# Mutating a minibinder against an Anopheles MD-2-related protein

The target is an MD-2-related lipid-recognition domain-containing protein from Anopheles.

Target sequence: MLKAFLYALCIVSAGSLKVVFENFVQLSGFDILLADLRVRKFNRTMTVLNGSFIVLNPLNNSFELTLDLFHSRLGNQQFNHYPMKLPACGCCDFFDNLQMTYERQVSVIENLPEIGECPFSPRHVNMIDFAFPQEVVSTVMPRGLWKALITAKLDGKEMVSYYFLVKGYDDF

Starting binder: MSESQLESSSLWARFMSKYYSLEELLEMMEKQMAEFDSLEKQKKEQGGKFTEKQLDRALEVLENMIMIAAVIIVKLQQ

The predicted pose of the binder on its target:
Amino acid sequence: MLKAFLYALCIVSAGSLKVVFENFVQLSGFDILLADLRVRKFNRTMTVLNGSFIVLNPLNNSFELTLDLFHSRLGNQQFNHYPMKLPACGCCDFFDNLQMTYERQVSVIENLPEIGECPFSPRHVNMIDFAFPQEVVSTVMPRGLWKALITAKLDGKEMVSYYFLVKGYDDF
Amino acid sequence: MSESQLESSSLWARFMSKYYSLEELLEMMEKQMAEFDSLEKQKKEQGGKFTEKQLDRALEVLENMIMIAAVIIVKLQQ
């Protein structure tokens, strides 16, 4: 135990963590949610998301979201499954927690559901030059390439899946 | 660390704390500690050096423990 904590202290980075969007891909469920999002270079060091999550069907807590995280320390396609994840939760509950915890960071996203809004009605959730908000992750997050896989299931059946790729690095 | 960075670490840990009980977090931590101890035992048995793959995994385990600990701290403050 003590040795592990001492080693952990030695790997804490001296630089400030910076995270940027690398890519976005929707894998399934285009008839329920159409994620018409693109990662675009905003300047030499920053990328943004542009477009919309187009919600085609009302979503309630029977739609359960999971978030699985995968990490590539070397920044290549060799990913390891990260042990901390978002276990299955109702989609309305997820958005309530998102709004309560990250209100300032998500306030620039148009048409997110309000706290307590359930079902989440069909709409265009719009992102206009949306940069990754640095406050949504821990400053001790391991650097490298991260894949965040989001899956929505109804009665145990996968209905929608998509992922973000983000890159974390030290900004000296 | 800046004050803004300390606040963001707290926000992330607060967000994640809603999905795990303290018992679940302690179990996750115990699993990481056990894996680290196993890697150290393997190092001793093979001449005192990690392979490149083992070293990479050991560092990853330590990073996981730091992040789990941050969430545990939030749970203890609630």

However plausible they look, all structures and binding effects here are computed predictions, not measurements.

## Step 1: Tyr19→Met + Met67→Trp

Q: Is Tyr19→Met + Met67→Trp in the binder favourable or unfavourable for binding?

A: Unfavourable, by prediction, so the starting design remains the baseline. There, Tyr19 in binder helix 1 hydrogen-bonds to target Asn97, while Met67 in helix 3 nestles against target Tyr82, Met141 and Pro142. The variant cannot be placed reliably on the target, so its contacts are unknown, and neither mutation can be blamed alone.

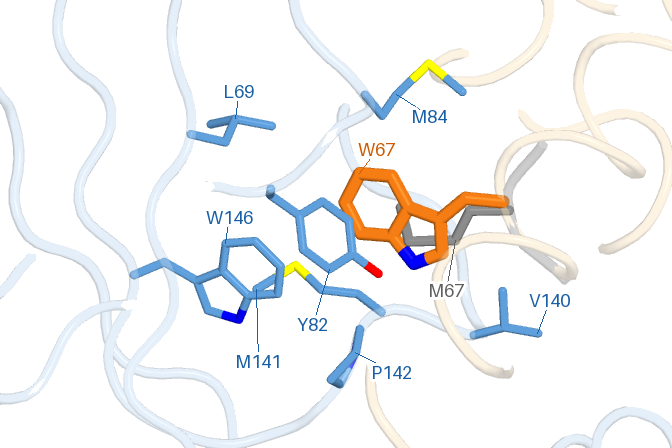
Met67→Trp, with the old side chain in gray, the new one in orange, and target residues including Tyr82, Met141 and Pro142 in blue. The close-ups each come from a single predicted structure, whose polar contacts are dashed; the discussion ignores those that don't recur across predictions.

## Step 2: Met28→Ile + Asp56→Asn

Q: Should I expect Met28→Ile + Asp56→Asn to leave binding intact, or change it?

A: Change it, and much for the better in the prediction. This becomes the baseline. In helix 2, position 28 shifts from target Met84 to Pro83. In helix 3, position 56 trades its salt bridge with target Arg73 for a hydrogen bond and packing against Arg73 and Leu74. Binder Glu60 also gains a hydrogen bond to target His71. The helices may sit better against these loops, though the mutations share the credit.

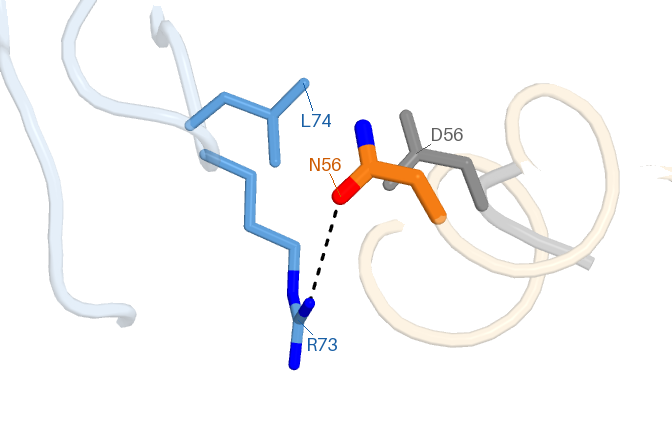
Asp56→Asn beside target Arg73 and Leu74.

## Step 3: Ser17→Ala

Q: Would Ser17→Ala tighten or loosen the grip on the target?

A: Likely neither: predicted binding is about the same, and the baseline stays. This helix 1 position makes no lasting target contact as serine or alanine, which probably makes the hydroxyl dispensable.

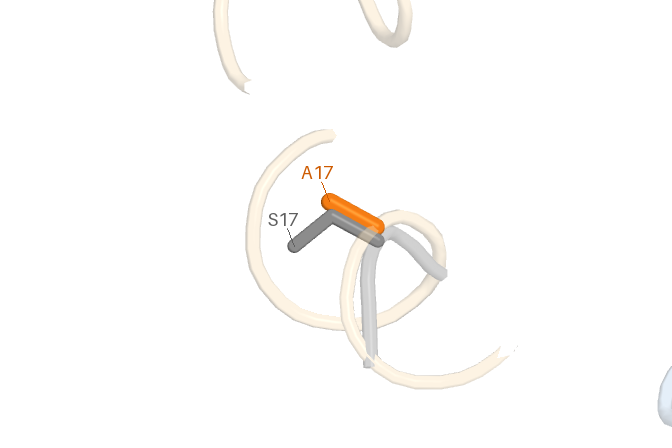
Ser17→Ala, with no target residue near enough to draw.

## Step 4: Tyr19→Phe

Q: How does the Tyr19→Phe variant bind compared with the baseline?

A: It is predicted to bind more weakly and is dropped. The ring still lies against target Leu86, Pro87 and Cys89, but without its hydroxyl it cannot hydrogen-bond to target Asn97. The backbone of binder Phe15 loses its bond to Asn97 too. A new hydrogen bond from binder Lys18 to target Thr101 apparently does not compensate.

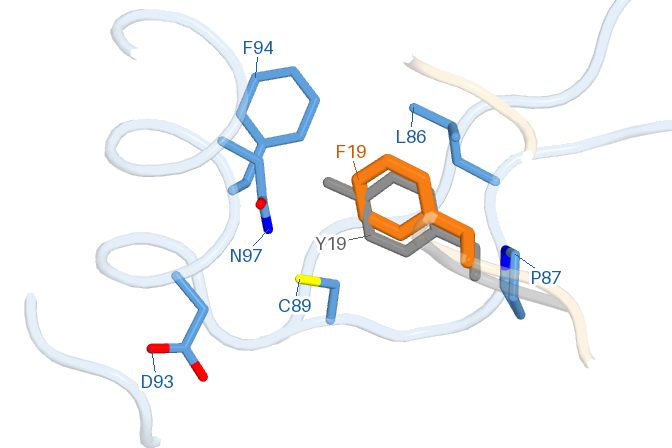
Tyr19→Phe among target residues including Leu86, Pro87, Cys89 and Asn97.

## Step 5: Asn64→Ile

Q: Is Asn64→Ile favourable or unfavourable for binding?

A: Unfavourable, as modelled, so Asn64 stays. Either side chain reaches from helix 3 to target Tyr82 and Pro83, but the variant loses the contact between binder Gln32 and target Pro83. Branched, greasy isoleucine may fit this spot less well than a polar amide.

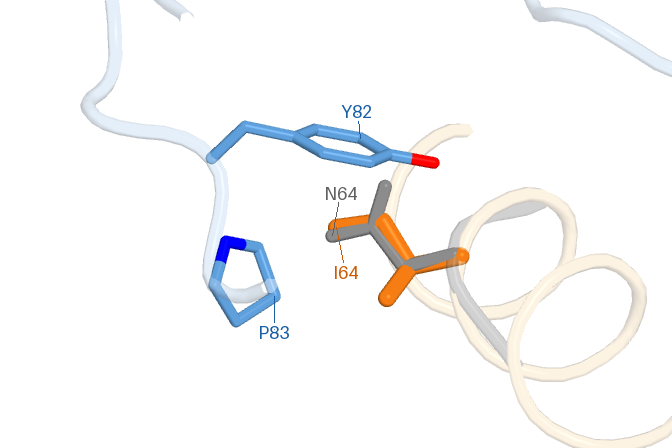
Asn64→Ile next to target Tyr82 and Pro83.

## Step 6: Ser8→Thr + Arg57→Lys

Q: Should I expect Ser8→Thr + Arg57→Lys to preserve binding, or change it?

A: Expect a change for the worse; the pair is discarded. Position 8 in helix 1 leaves target Glu135, and position 57 in helix 3 gives up a glancing contact with target Asn80. Binder Asn56 also loses its hydrogen bond to target Arg73 and its contact with Leu74. The effects of the two mutations cannot be separated.

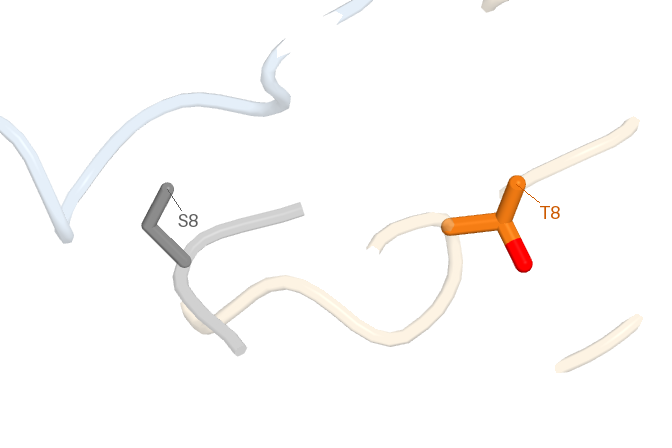
Ser8→Thr, with the old binder overlaid on the new pose and no target residue close enough to draw.

## Step 7: Leu6→Asn + Ser8→Phe

Q: Would Leu6→Asn + Ser8→Phe tighten or loosen the grip?

A: Neither, according to the prediction, and the baseline holds. Position 6 has no stable target contact in either form. Position 8 lets go of target Glu135, but binder Leu11 picks it up, and binder Ser10 meets target Val137 and Ser138. The start of helix 1 seems able to exchange one set of contacts for another.

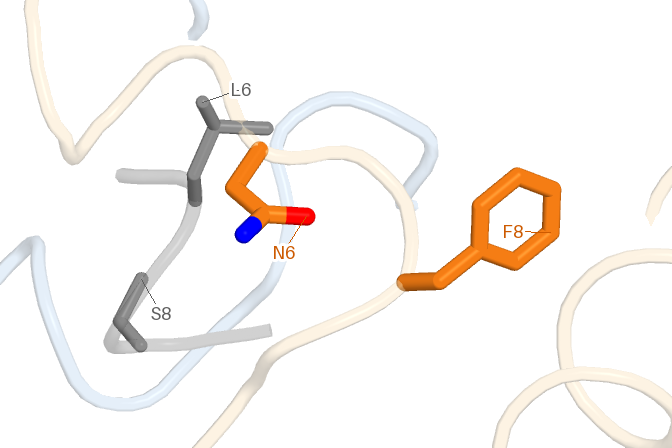
Leu6→Asn + Ser8→Phe, with the old binder overlaid on the new pose and no target residue within drawing range.

## Step 8: Glu60→Thr

Q: How does the Glu60→Thr variant compare with the baseline?

A: Its computed binding is weaker, so Glu60 is kept. From helix 3, glutamate hydrogen-bonds to target His71 and Asn80 and rests against Arg73. Threonine only touches Asn80, and is probably too short to span this polar patch, even though binder Arg57 now bonds to Asn80.

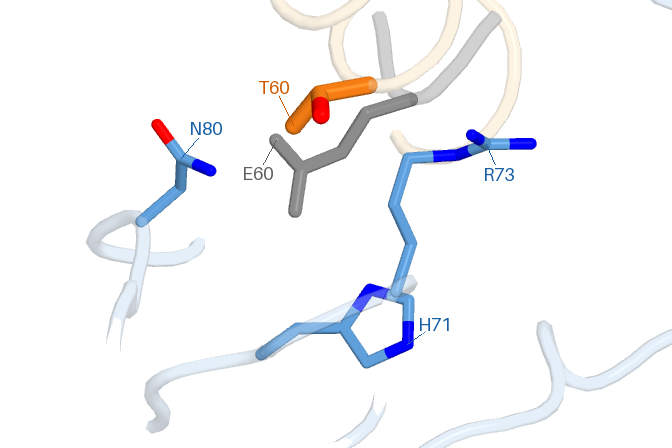
Glu60→Thr with target His71, Arg73 and Asn80.

## Step 9: Met33→Ile

Q: Is Met33→Ile favourable or unfavourable for binding?

A: Neither; it looks neutral in the prediction and is not adopted. Both hydrophobic side chains reach from helix 2 to target Met1, suggesting that exact shape matters little here.

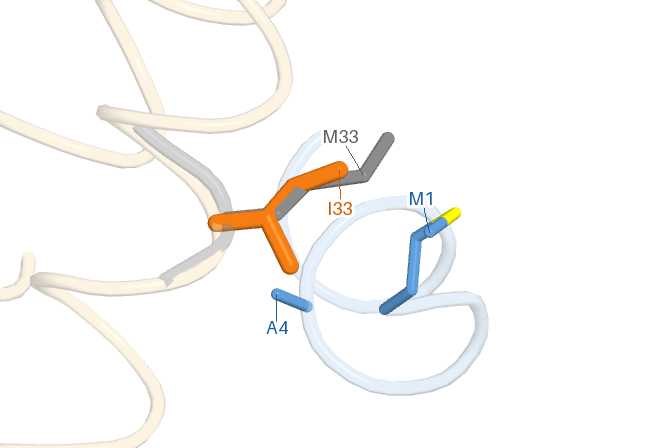
Met33→Ile near target Met1 and Ala4.

## Step 10: Ser9→His + Asn56→Glu

Q: Should I expect Ser9→His + Asn56→Glu to leave binding intact, or change it?

A: Change it, with weaker binding predicted, so the baseline stands. His9 in helix 1 keeps serine's hydrogen bond to target Ser138 and adds packing there. Glu56 restores a salt bridge to target Arg73 but loses Leu74. Together with step 2, this hints that a neutral amide suits position 56 better than an acid, although neither step isolates it.

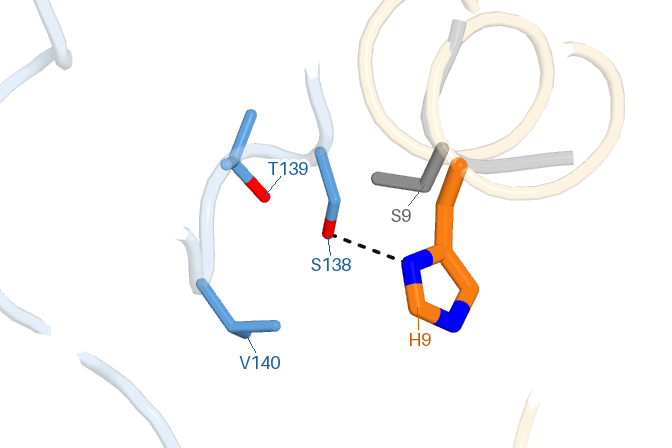
Ser9→His beside target Ser138, Thr139 and Val140.

## Step 11: Val71→His

Q: Would Val71→His tighten or loosen the grip?

A: Tighten it, the prediction says, and His71 joins the baseline. Like valine, it leans from helix 3 onto target Met84. Elsewhere, binder Leu11 gains a backbone-to-backbone hydrogen bond with target Val136, while binder Asn56 loses its hydrogen bond to target Arg73. A flat imidazole ring may suit methionine, but these mixed changes do not clearly explain the gain.

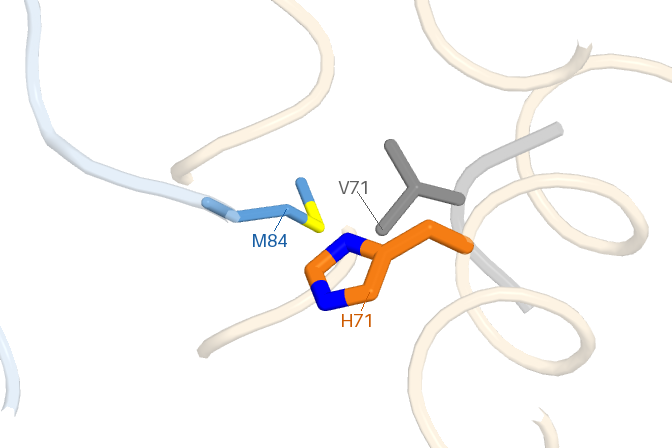
Val71→His against target Met84.

## Step 12: Met33→Phe

Q: How does the Met33→Phe variant bind relative to the baseline?

A: About equally well, as computed, so Met33 remains. The ring keeps target Met1 and reaches Ala4 and Phe5, while binder Leu11 loses its backbone bond to target Val136. Position 33 again looks tolerant, and extra contact brings no clear benefit.

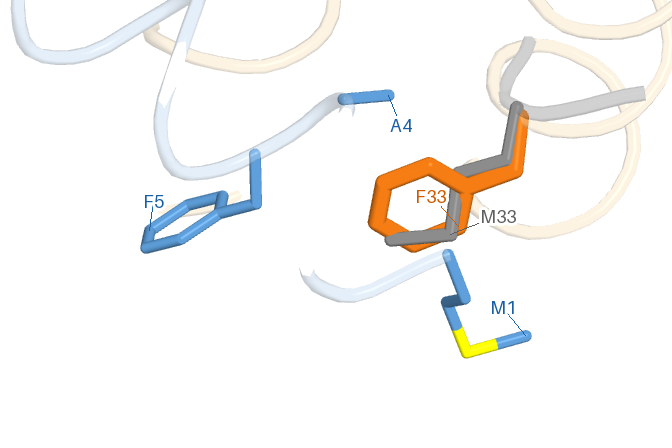
Met33→Phe with target Met1, Ala4 and Phe5.

## Step 13: Tyr19→Phe

Q: With His71 now in the binder, is Tyr19→Phe favourable or unfavourable?

A: Unfavourable again in the prediction, and tyrosine stays. As in step 4, the ring keeps its neighbours, but target Asn97 loses its hydrogen bonds to binder position 19 and the Phe15 backbone. The same result in a second background strengthens the inference that the hydroxyl matters.

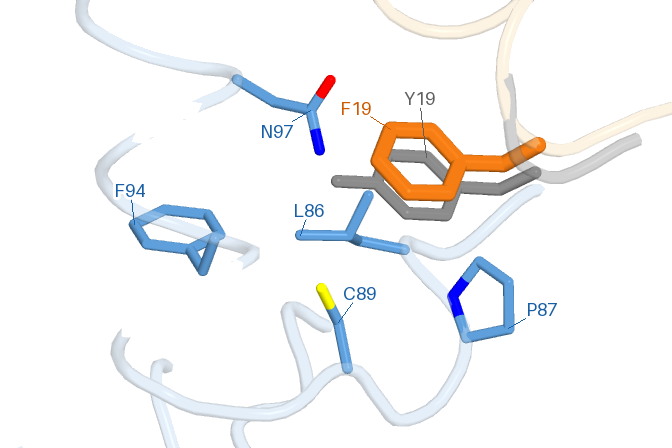
Tyr19→Phe amid target Leu86, Pro87, Cys89, Phe94 and Asn97.

## Step 14: Leu62→Met

Q: Should I expect Leu62→Met to preserve binding, or change it?

A: Expect it to stay about the same; the baseline is unchanged. Both side chains extend from helix 3 onto target Tyr7 and Ala8. This helical surface seems content with either of these similarly sized hydrophobic residues.

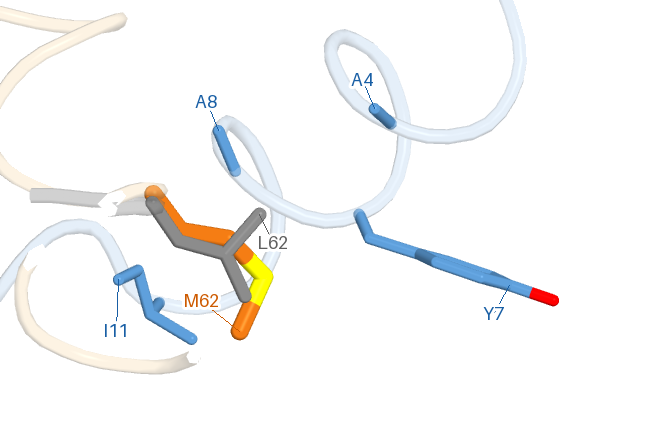
Leu62→Met facing target Ala4, Tyr7, Ala8 and Ile11.

## Step 15: Met67→Ala

Q: Would Met67→Ala tighten or loosen the grip?

A: Tighten it, as modelled, and Ala67 is carried forward. Methionine presses against target Tyr82, Met141 and Pro142, whereas alanine only grazes Tyr82, Val140 and Pro142. Meanwhile, binder Gln5 gains target Ser16 and Thr139, and binder Ser8 replaces Leu11 against target Glu135. Removing bulk may let the whole binder settle differently, and alanine also favours a helix.

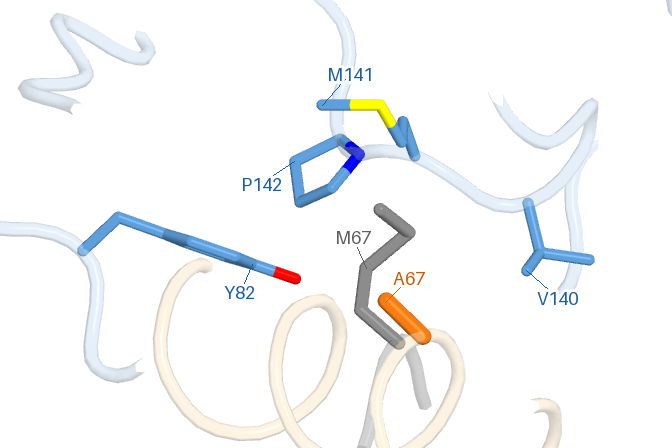
Met67→Ala near target Tyr82, Val140, Met141 and Pro142.

## Step 16: Leu11→Phe

Q: How does the Leu11→Phe variant bind compared with the baseline?

A: More weakly, by prediction, so it is set aside. Leucine in helix 1 touches target Thr101 and Tyr102; phenylalanine keeps Tyr102 but swaps Thr101 for Glu135. Binder Ser8 moves its hydrogen bond from the backbone of target Val137 to that of Glu135, and binder Ser9 loses a bond to target Thr139. The larger ring may disturb this end of the helix.

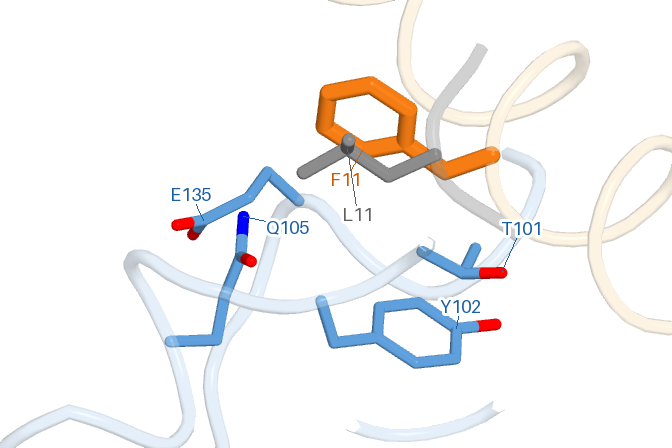
Leu11→Phe with target Thr101, Tyr102, Gln105 and Glu135.

## Step 17: Ile66→Glu

Q: Is Ile66→Glu favourable or unfavourable for binding?

A: Strongly unfavourable in the prediction, and Ile66 stays. From helix 3, isoleucine sits among target Ala8, Ile11, Val12 and Val140, of which glutamate retains only Val140. The likely reason is the cost of pulling a charge out of water into a nonpolar patch.

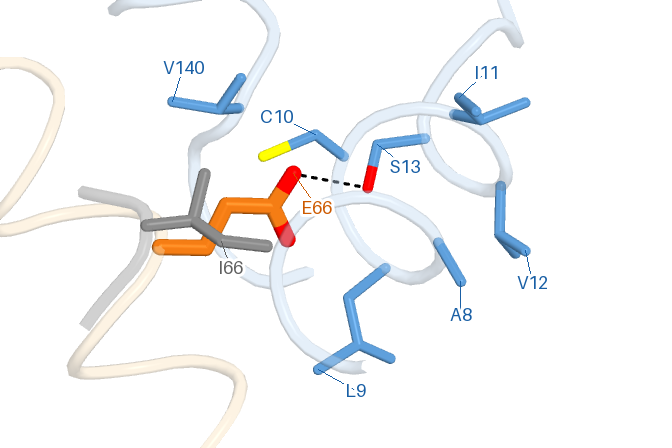
Ile66→Glu among target residues including Ala8, Ile11, Val12 and Val140.

## The resulting design

The best design is the baseline from step 15, carrying Met28→Ile + Asp56→Asn + Met67→Ala + Val71→His. It is predicted to bind far better than the start, with a confidently modelled interface.

Final binder: MSESQLESSSLWARFMSKYYSLEELLEIMEKQMAEFDSLEKQKKEQGGKFTEKQLNRALEVLENMIAIAAHIIVKLQQ

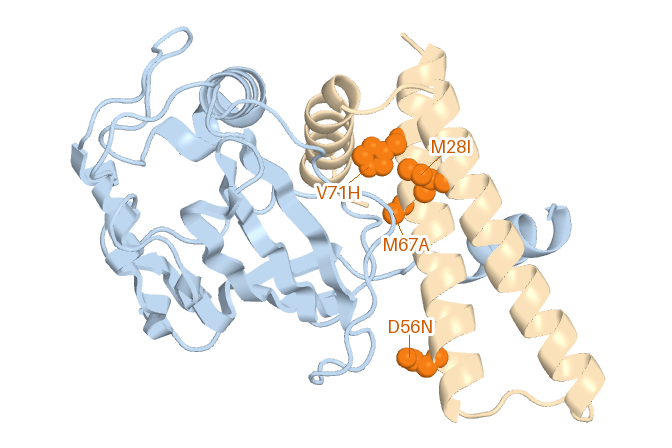
The whole final complex, with the target in pale blue, the binder in pale orange, and side chains that differ from the start as orange spheres.

## What this target wants from a binder

On binder helix 1, the predictions favour tyrosine at 19, offering a ring to target Leu86 and Pro87 and a hydroxyl to Asn97. Leucine is preferred to phenylalanine at 11. Binder Phe15 lies along the target helix from Phe94 to Tyr102, though no step tests it.

On helix 3, they favour hydrophobic Ile66 against the target's nonpolar patch, long polar Glu60 reaching target His71 and Asn80, and an amide at 64. Small alanine does better than methionine at 67, and histidine better than valine at 71. Neutral Asn56 is favoured together with Ile28 in helix 2. Binder positions 33 and 62 accept the hydrophobic alternatives tried.

Above all, the predictions argue against an acid at 66. They also discourage removing the Tyr19 hydroxyl, shortening Glu60 to threonine, placing isoleucine at 64, and assuming that a bigger side chain or an extra salt bridge will help.